Designing a minibinder for a Bacteroidota diadenosine tetraphosphate hydrolase

Target sequence: MITKFDTIEQLANGSPRQRHAYHTLQQHQIMEILTPFDPILAGTVPINIDIESSDLDIICAYQNGRDFQEYLKLHFSGFHQFQLKERFVHNESSVIANFVINDWPIEIFGQIKPSRTQAAVIHMYVEYNLLSIHGEQFRQHIIQLKKQGLKTEPAFAQALGIKGDPYLELLKLYPA

Starting binder: MFFKKKELGELFKKLFLWNVEEFGLSSPESLEKQAKRYKEVLGDPEVKKEIEKGFEEAVKKLNQ

The two are predicted to dock like this:
Amino acid sequence: MITKFDTIEQLANGSPRQRHAYHTLQQHQIMEILTPFDPILAGTVPINIDIESSDLDIICAYQNGRDFQEYLKLHFSGFHQFQLKERFVHNESSVIANFVINDWPIEIFGQIKPSRTQAAVIHMYVEYNLLSIHGEQFRQHIIQLKKQGLKTEPAFAQALGIKGDPYLELLKLYPA
Amino acid sequence: MFFKKKELGELFKKLFLWNVEEFGLSSPESLEKQAKRYKEVLGDPEVKKEIEKGFEEAVKKLNQ
């Protein structure tokens, strides 16, 4: 179901790193604090292709960037290495917070548009689809490419023989 | 490329049927649109044939 990643509950029964991520997020109520902003944990951990250097990427939707920034400062500025920034790229504003808990680098990334329409979530859905229909050898192949230094989307593109910009081409495989 | 081209038709059939389940895309028109996107991204003529084969088999399965 497309709603599979709306919560993090499945991490509680996953790999050791998935369980550690789950407990880290639960210990500090990270997802609960972000509830007003429709948070989705995206990236490699929820789809079990993370490596030791992988972080936790939380995608949010906000109505007002200034309010969101103040909210993030209020709740997260006390964590180790907290940083907050705003970016404007191609008429799109985004707000990004970074900090560390339990050696997990955490990134909260927000935009005005719905979380499920954001690139990181769409990439995760496409990648999840591909992992789900292929065997364990494919998953291990992706992990090996990432250990060799490729980022996730380039690794999928190489494995599938996709030419062009991996980040744009993979979005085209989203079913909806 | 990880996959041997002769195996791709069955993989694409599975992908299309799985997308029906996960995204609720049950019409042949929705699957056809999906197949066109895959052919555009993957490009190779042999792979395009396999995508089309997988699409046709998925539609047959849904009509049973």
């Amino acid at each position: 179901m497309i709603t599979k990643f709306d919560t993090i509950e499945q991490l509680a029964n996953g790999s050791p790193r998935q369980r550690h991520a789950y407990h880290t997020l639960q210990q500090h109520q990270i997802m609960e604090i972000l509830t007003p902003f429709d948070p989705i944990l995206a990236g490699t951990v929820p789809i079990n292709i993370d490596i030791e250097s992988s972080d936790l990427d939380i995608i949010c939707a906000y109505q007002n960037g200034r309010d969101f920034q103040e909210y993030l400062k209020l709740h997260f500025s006390g964590f180790h290495q907290f940083q907050l920034k705003e970016r404007f790229v191609h008429n799109e504003s985004s707000v990004i917070a970074n900090f560390v808990i339990n050696d997990w680098p955490i990134e909260i990334f927000g935009q005005i548009k719905p979380s499920r329409t954001q690139a990181a979530v769409i990439h995760m859905y496409v990648e999840y689809n591909l992992l789900s229909i292929h065997g364990e050898q494919f998953r291990q192949h992706i992990i090996q490419l990432k250990k060799q230094g490729l980022k996730t989307e380039p690794a999928f593109a190489q494995a599938l023989g996709i030419k062009g910009d991996p980040y744009l081409e993979l979005l085209k495989l989203y079913p909806a | 490329m990880f996959f041997k081209k002769k195996e791709l038709g069955e993989l694409f059939k599975k992908l299309f049927l799985w997308n029906v389940e996960e995204f609720g895309l049950s019409s042949p028109e929705s699957l056809e649109k999906q197949a066109k996107r895959y052919k555009e991204v993957l490009g190779d003529p042999e792979v395009k044939k396999e995508i089309e084969k997988g699409f046709e088999e998925a539609v047959k399965k849904l009509n049973q």

All structures and effects on binding described here are computed estimates, and none has been tested by experiment.

Q: The first mutant changes binder Val41 to Thr. In the second helix, this valine packs against the target's Ile162, Lys172 and Leu173. How does it fare?

A: The change is expected to hurt, so the starting design remains the incumbent, the best so far. Threonine keeps Ile162 and Leu173 and trades Lys172 for Glu169. Its hydroxyl probably suits this largely hydrophobic patch less than a methyl does.

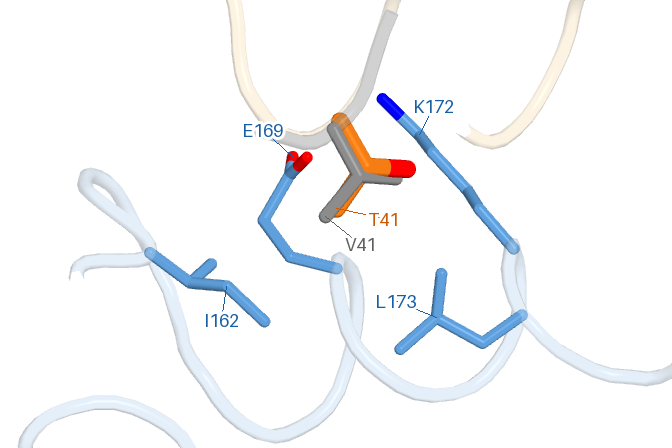
Val41 to Thr beside target Ile162, Glu169, Lys172 and Leu173, with the old side chain gray, the new orange and target residues blue. In every panel, a dashed line is a polar contact in that particular model; the text follows the consensus of the predictions, so the two can differ.

Q: Binder Leu25, in the loop after the first helix, rests on target Pro175. What follows from Leu25 to Tyr?

A: The modelled interface deteriorates. Tyrosine touches the same proline, so its ring apparently adds bulk without finding another partner.

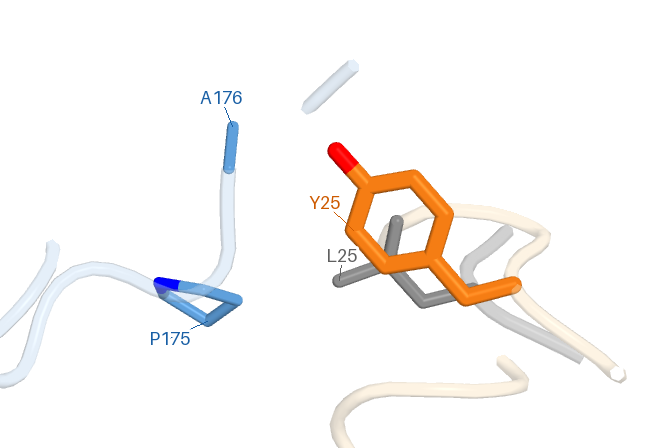
Leu25 to Tyr near target Pro175 and Ala176.

Q: What does binder Val41 to Ile do against target Ile162, Lys172 and Leu173?

A: It is predicted to be harmful. Isoleucine keeps all three contacts, but binder Arg37 loses its hydrogen bond to the target's Pro175 backbone. The extra carbon may nudge the helix outward.

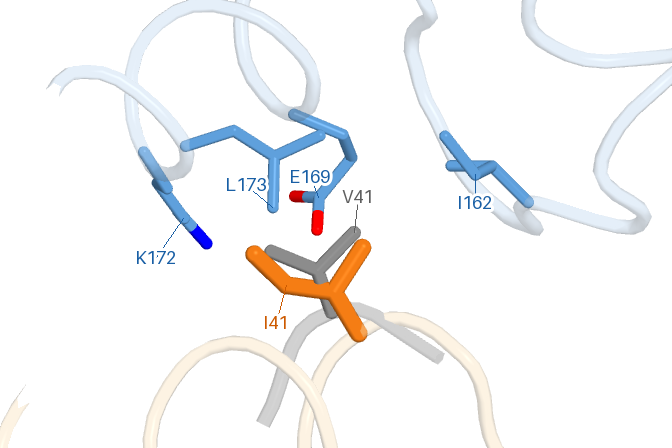
Val41 to Ile beside target Ile162, Glu169, Lys172 and Leu173.

Q: And binder Val41 to Leu, facing those same target residues?

A: Leucine is expected to hurt. It also reaches target Glu169, but hydrogen bonds from binder Asn19 to target Asn129 and from binder Arg37 to target Pro175 disappear. The site seems sized for valine.

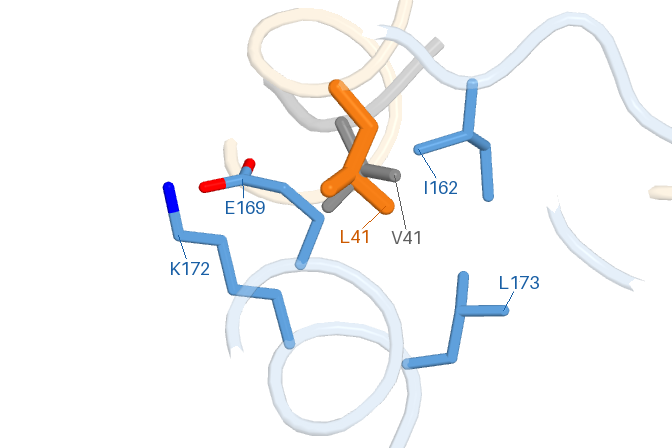
Val41 to Leu beside target Ile162, Glu169, Lys172 and Leu173.

Q: What is the effect of binder Leu25 to Ile, where the loop meets target Pro175?

A: The modelled interface improves, and this mutant becomes the incumbent. Isoleucine still touches Pro175, while binder Leu8 gains target Leu160 and binder Leu11 gains target Leu130 and Ile133, although a few other contacts go. Branching nearer the backbone may stiffen the loop and reseat the first helix.

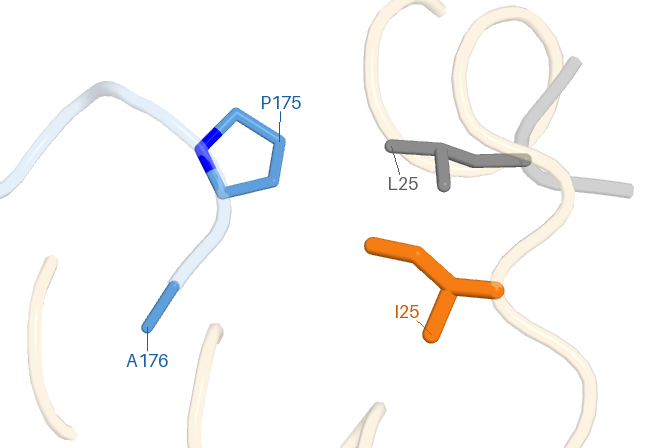
Leu25 to Ile near target Pro175 and Ala176.

Q: Binder Ser30, in the second helix, has no lasting contact with the target. Does Ser30 to Glu matter?

A: It is predicted to be harmful. Glutamate finds no partner either, and binder Leu8 and Leu11 lose target Leu160 and Leu130, respectively, as other contacts return. Any effect is presumably indirect.

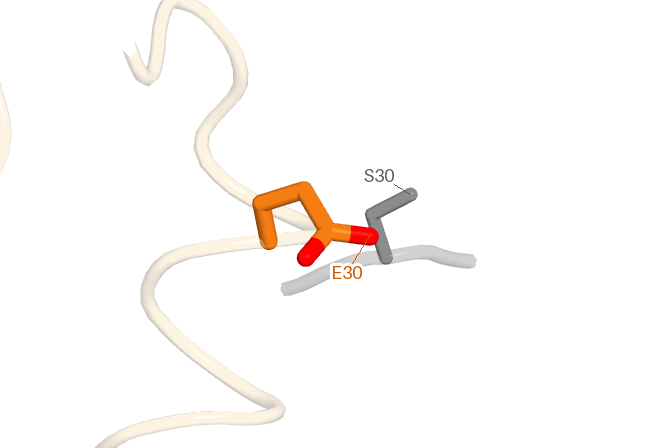
Ser30 to Glu, with no target residue close enough to draw.

Q: In the same helix, binder Lys33 only grazes target Ala176. What about Lys33 to Met?

A: This change is expected to hurt. Methionine makes no regular contact, and binder Tyr38 loses its hydrogen bond to the target's Leu173 backbone. A charged residue may better suit this peripheral position.

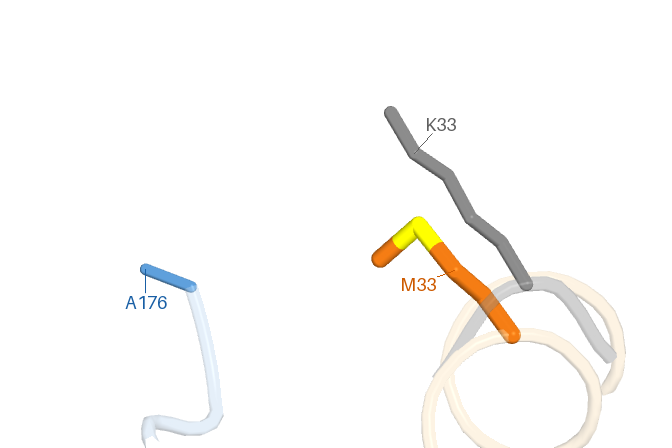
Lys33 to Met near target Ala176.

Q: The next mutant pairs binder Gln34 to Met with Lys61 to Ile. Gln34 packs on target Pro175 and hydrogen-bonds to the Ala176 backbone, while Lys61, in the third helix, has no steady partner. What happens?

A: The pair is predicted to be harmless but no advance, so the incumbent stays. Neither new residue holds onto the target. New packing elsewhere, such as binder Phe12 on target Leu130, may offset the loss.

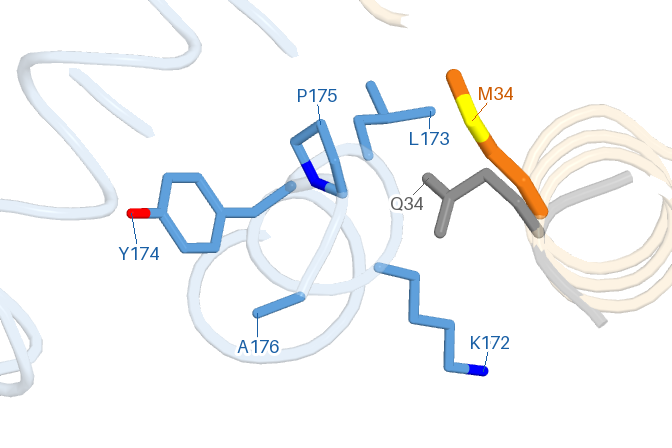
Gln34 to Met beside target Lys172 through Ala176.

Q: Binder Trp18, in the first helix, lies against target Asn129. How does Trp18 to Lys compare?

A: Lysine is expected to help and is carried forward. It touches the same asparagine, so the contacts do not explain the gain. A flexible, polar side chain may suit this polar neighbor better than a large ring.

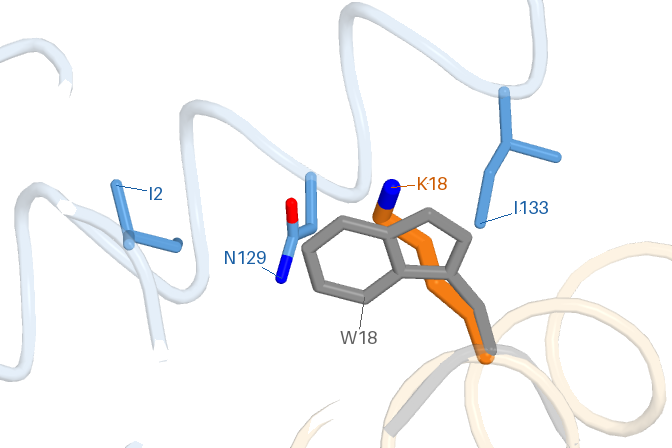
Trp18 to Lys near target Ile2, Asn129 and Ile133.

Q: With Lys18 in place, what does binder Ile25 to Leu do at target Pro175?

A: The modelled interface deteriorates. The proline contact survives, but binder Leu15 loses target Leu130, and binder Arg37 loses hydrogen bonds to the backbone of target Leu171 and Lys172. Again, isoleucine seems to position the surrounding helices better.

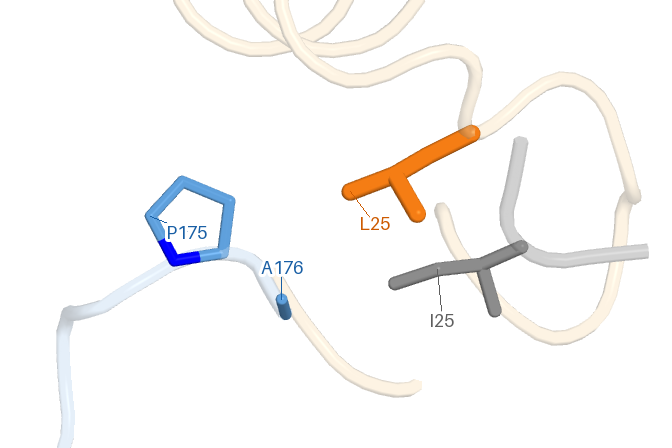
Ile25 to Leu near target Pro175 and Ala176.

Q: Binder Met1 packs on target Leu160 and Gly161, and binder Gln34 now merely brushes target Lys172 through Ala176. What comes of Met1 to Ser with Gln34 to Leu?

A: Together they are predicted to be helpful, and both enter the incumbent. Serine lets go of the target, while leucine settles on Pro175. Hydrophobic packing on the proline ring is a plausible reason, though neither change is tested alone.

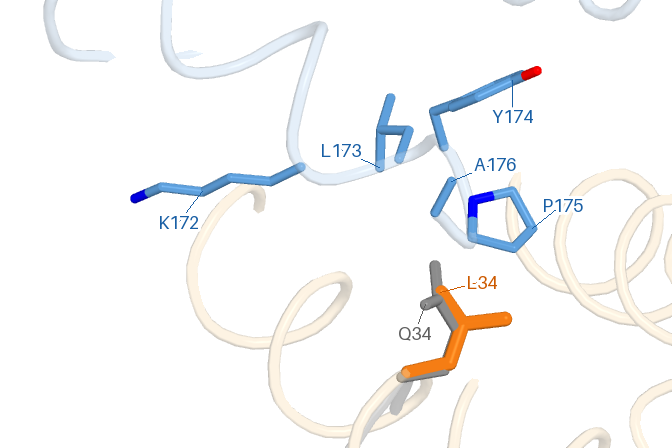
Gln34 to Leu beside target Lys172 through Ala176.

Q: Binder Leu34 covers target Pro175, and binder Tyr38 packs on target Leu173 and hydrogen-bonds to its backbone. What of Leu34 to Ile with Tyr38 to Arg?

A: The modelled interface deteriorates sharply. Both new residues keep those contacts, but binder Asn19 loses its hydrogen bond to the Leu173 backbone, and binder Ile25 leaves Pro175. A charge beside the target's leucine, or isoleucine's different shape, could be responsible.

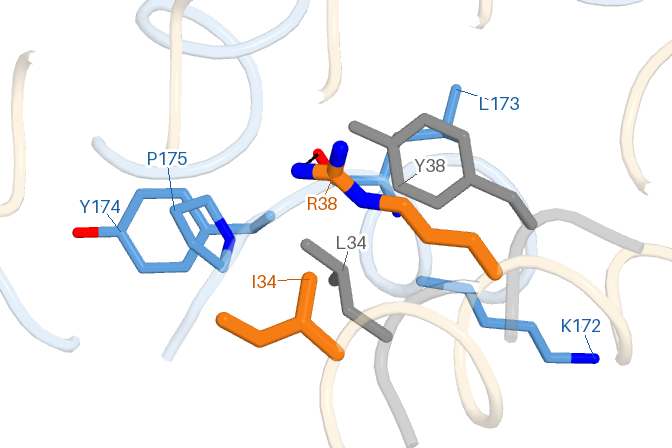
Tyr38 to Arg and Leu34 to Ile beside target Lys172 through Pro175.

Q: Binder Phe12, in the first helix, touches target Leu160 and Leu173, while binder Gly43, in a loop, has no regular contact. How do Phe12 to Met and Gly43 to Lys fare?

A: The pair is expected to help, giving a new incumbent. Methionine keeps only Leu173 and lysine finds no partner, so contacts offer no explanation. Methionine may fit more easily, or replacing glycine may steady the loop.

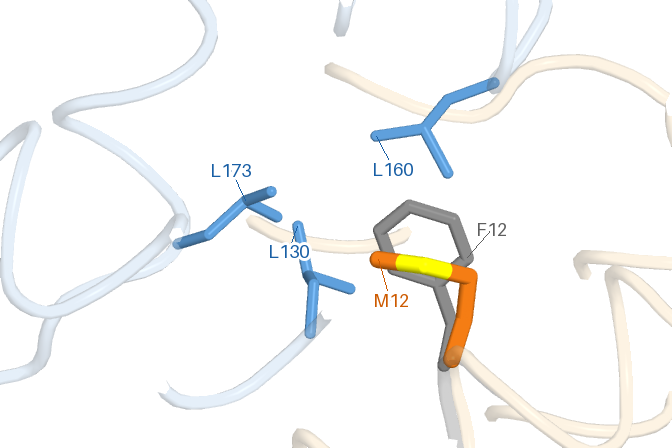
Phe12 to Met near target Leu130, Leu160 and Leu173.

Q: Binder Lys18 now lies along target Asn129 and Ile133, and binder Glu40 skims target Glu169. What follows from Lys18 to Gln with Glu40 to Asp?

A: The modelled interface is about as good as before, and the incumbent stands. Glutamine hydrogen-bonds to Asn129 but gives up Ile133, perhaps an even trade. Aspartate stays at the fringe of Glu169.

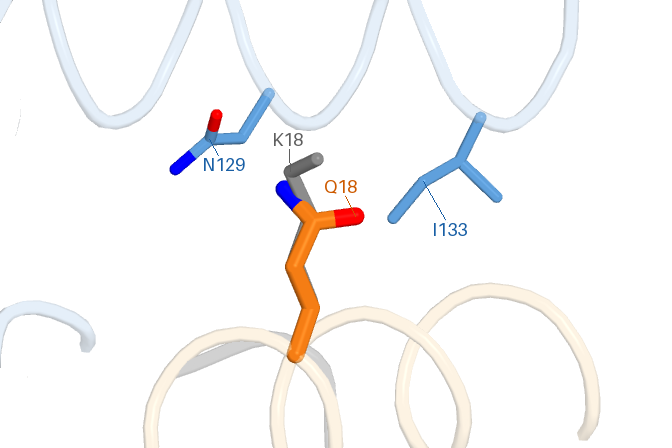
Lys18 to Gln near target Asn129 and Ile133.

Q: Binder Leu11 packs on target Leu130 and Ile133, and binder Lys18 on Asn129 and Ile133. What about Leu11 to Met with Lys18 to Tyr?

A: This mutant is predicted to be harmful. Methionine shifts to target His134, and tyrosine keeps only Asn129. Both leave Ile133, which may be the cost, but their shares cannot be separated.

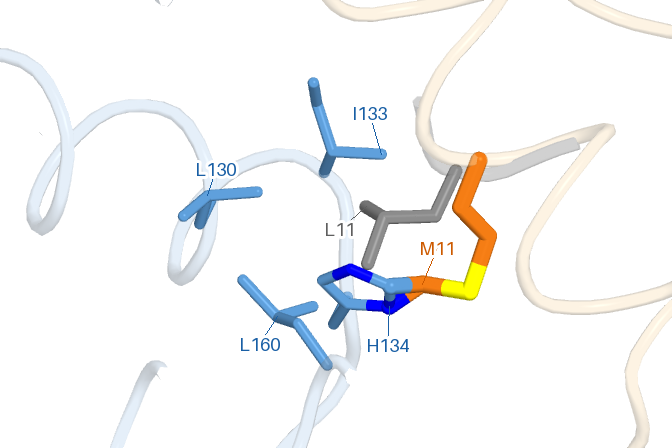
Leu11 to Met near target Leu130, Ile133, His134 and Leu160.

Q: Binder Lys14 touches target Ile133, and binder Val41 sits among target Ile162, Glu169, Lys172 and Leu173. What do Lys14 to Leu and Val41 to Arg do?

A: They are expected to hurt badly, and no reliable bound arrangement emerges. A long, charged arginine probably cannot fit where even isoleucine and leucine are disfavored, though the change at position 14 may contribute.

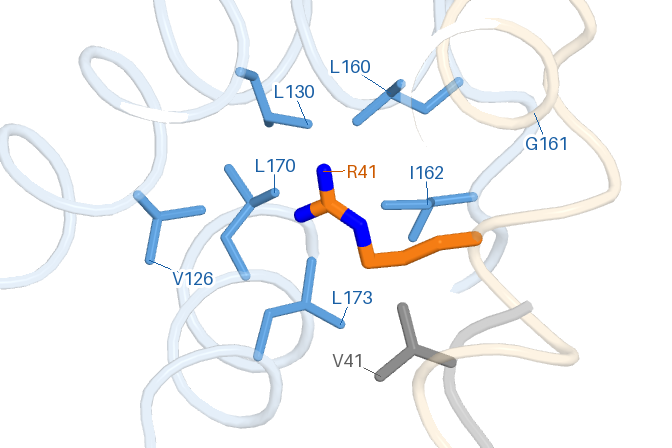
Val41 to Arg, overlaid on the earlier design's pose, near target Leu130, Ile162, Leu170 and Leu173.

Q: Binder Leu11 meets target Leu130 and Ile133, and binder Glu22 forms a backbone-to-backbone hydrogen bond with target Met1. How do Leu11 to Phe and Glu22 to Ala compare?

A: The modelled interface deteriorates. Phenylalanine adds target His134 and Leu160, and alanine keeps the backbone bond, so the contacts leave this unexplained. The ring may crowd the site, or the glutamate may be missed.

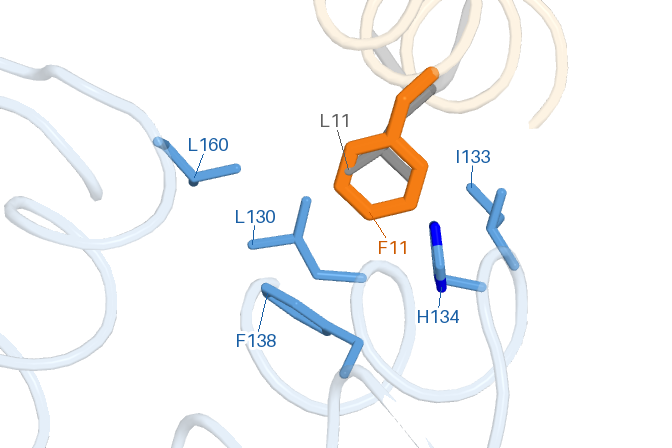
Leu11 to Phe near target Leu130, Ile133, His134, Phe138 and Leu160.

The best design carries Met1 to Ser, Phe12 to Met, Trp18 to Lys, Leu25 to Ile, Gln34 to Leu and Gly43 to Lys. Its interface is modelled with confidence and is predicted to be far better than the starting one.

Final binder: SFFKKKELGELMKKLFLKNVEEFGISSPESLEKLAKRYKEVLKDPEVKKEIEKGFEEAVKKLNQ

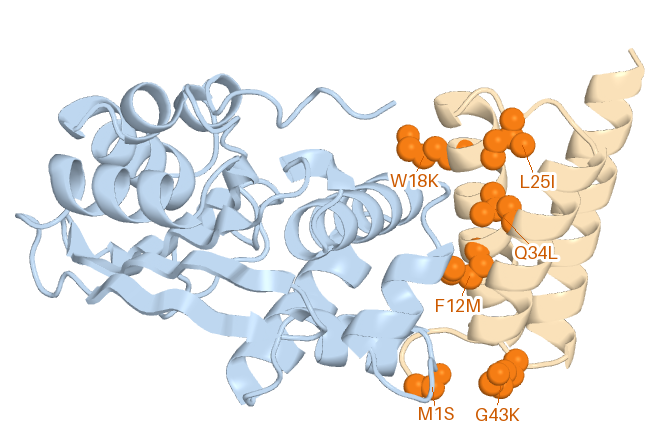
The final complex, with the target pale blue, the binder pale orange and changed side chains as orange spheres.

The predictions favor hydrophobic cover over two neighboring parts of this target. On the helical surface, binder Phe2 and Phe3 lie around target Phe138, while binder Leu8, Leu11 and Leu15 spread across target Leu130, Ile133 and Leu160. Near the target's C-terminus, binder Met12, Tyr38 and Val41 meet Leu173, and binder Phe23, Ile25 and Leu34 gather on Pro175. Binder Asn19, Arg37 and Tyr38 supply hydrogen bonds to the target's backbone there.

Shape appears to count for more than added contacts. The models prefer valine at binder position 41, isoleucine at 25 and a flexible polar residue at 18. They argue against larger or polar residues at 41, aromatic rings at 18 and 25, glutamate at 30 and methionine at 33. On the less certain evidence of paired changes, they also favor keeping Leu11, Leu34 and Tyr38.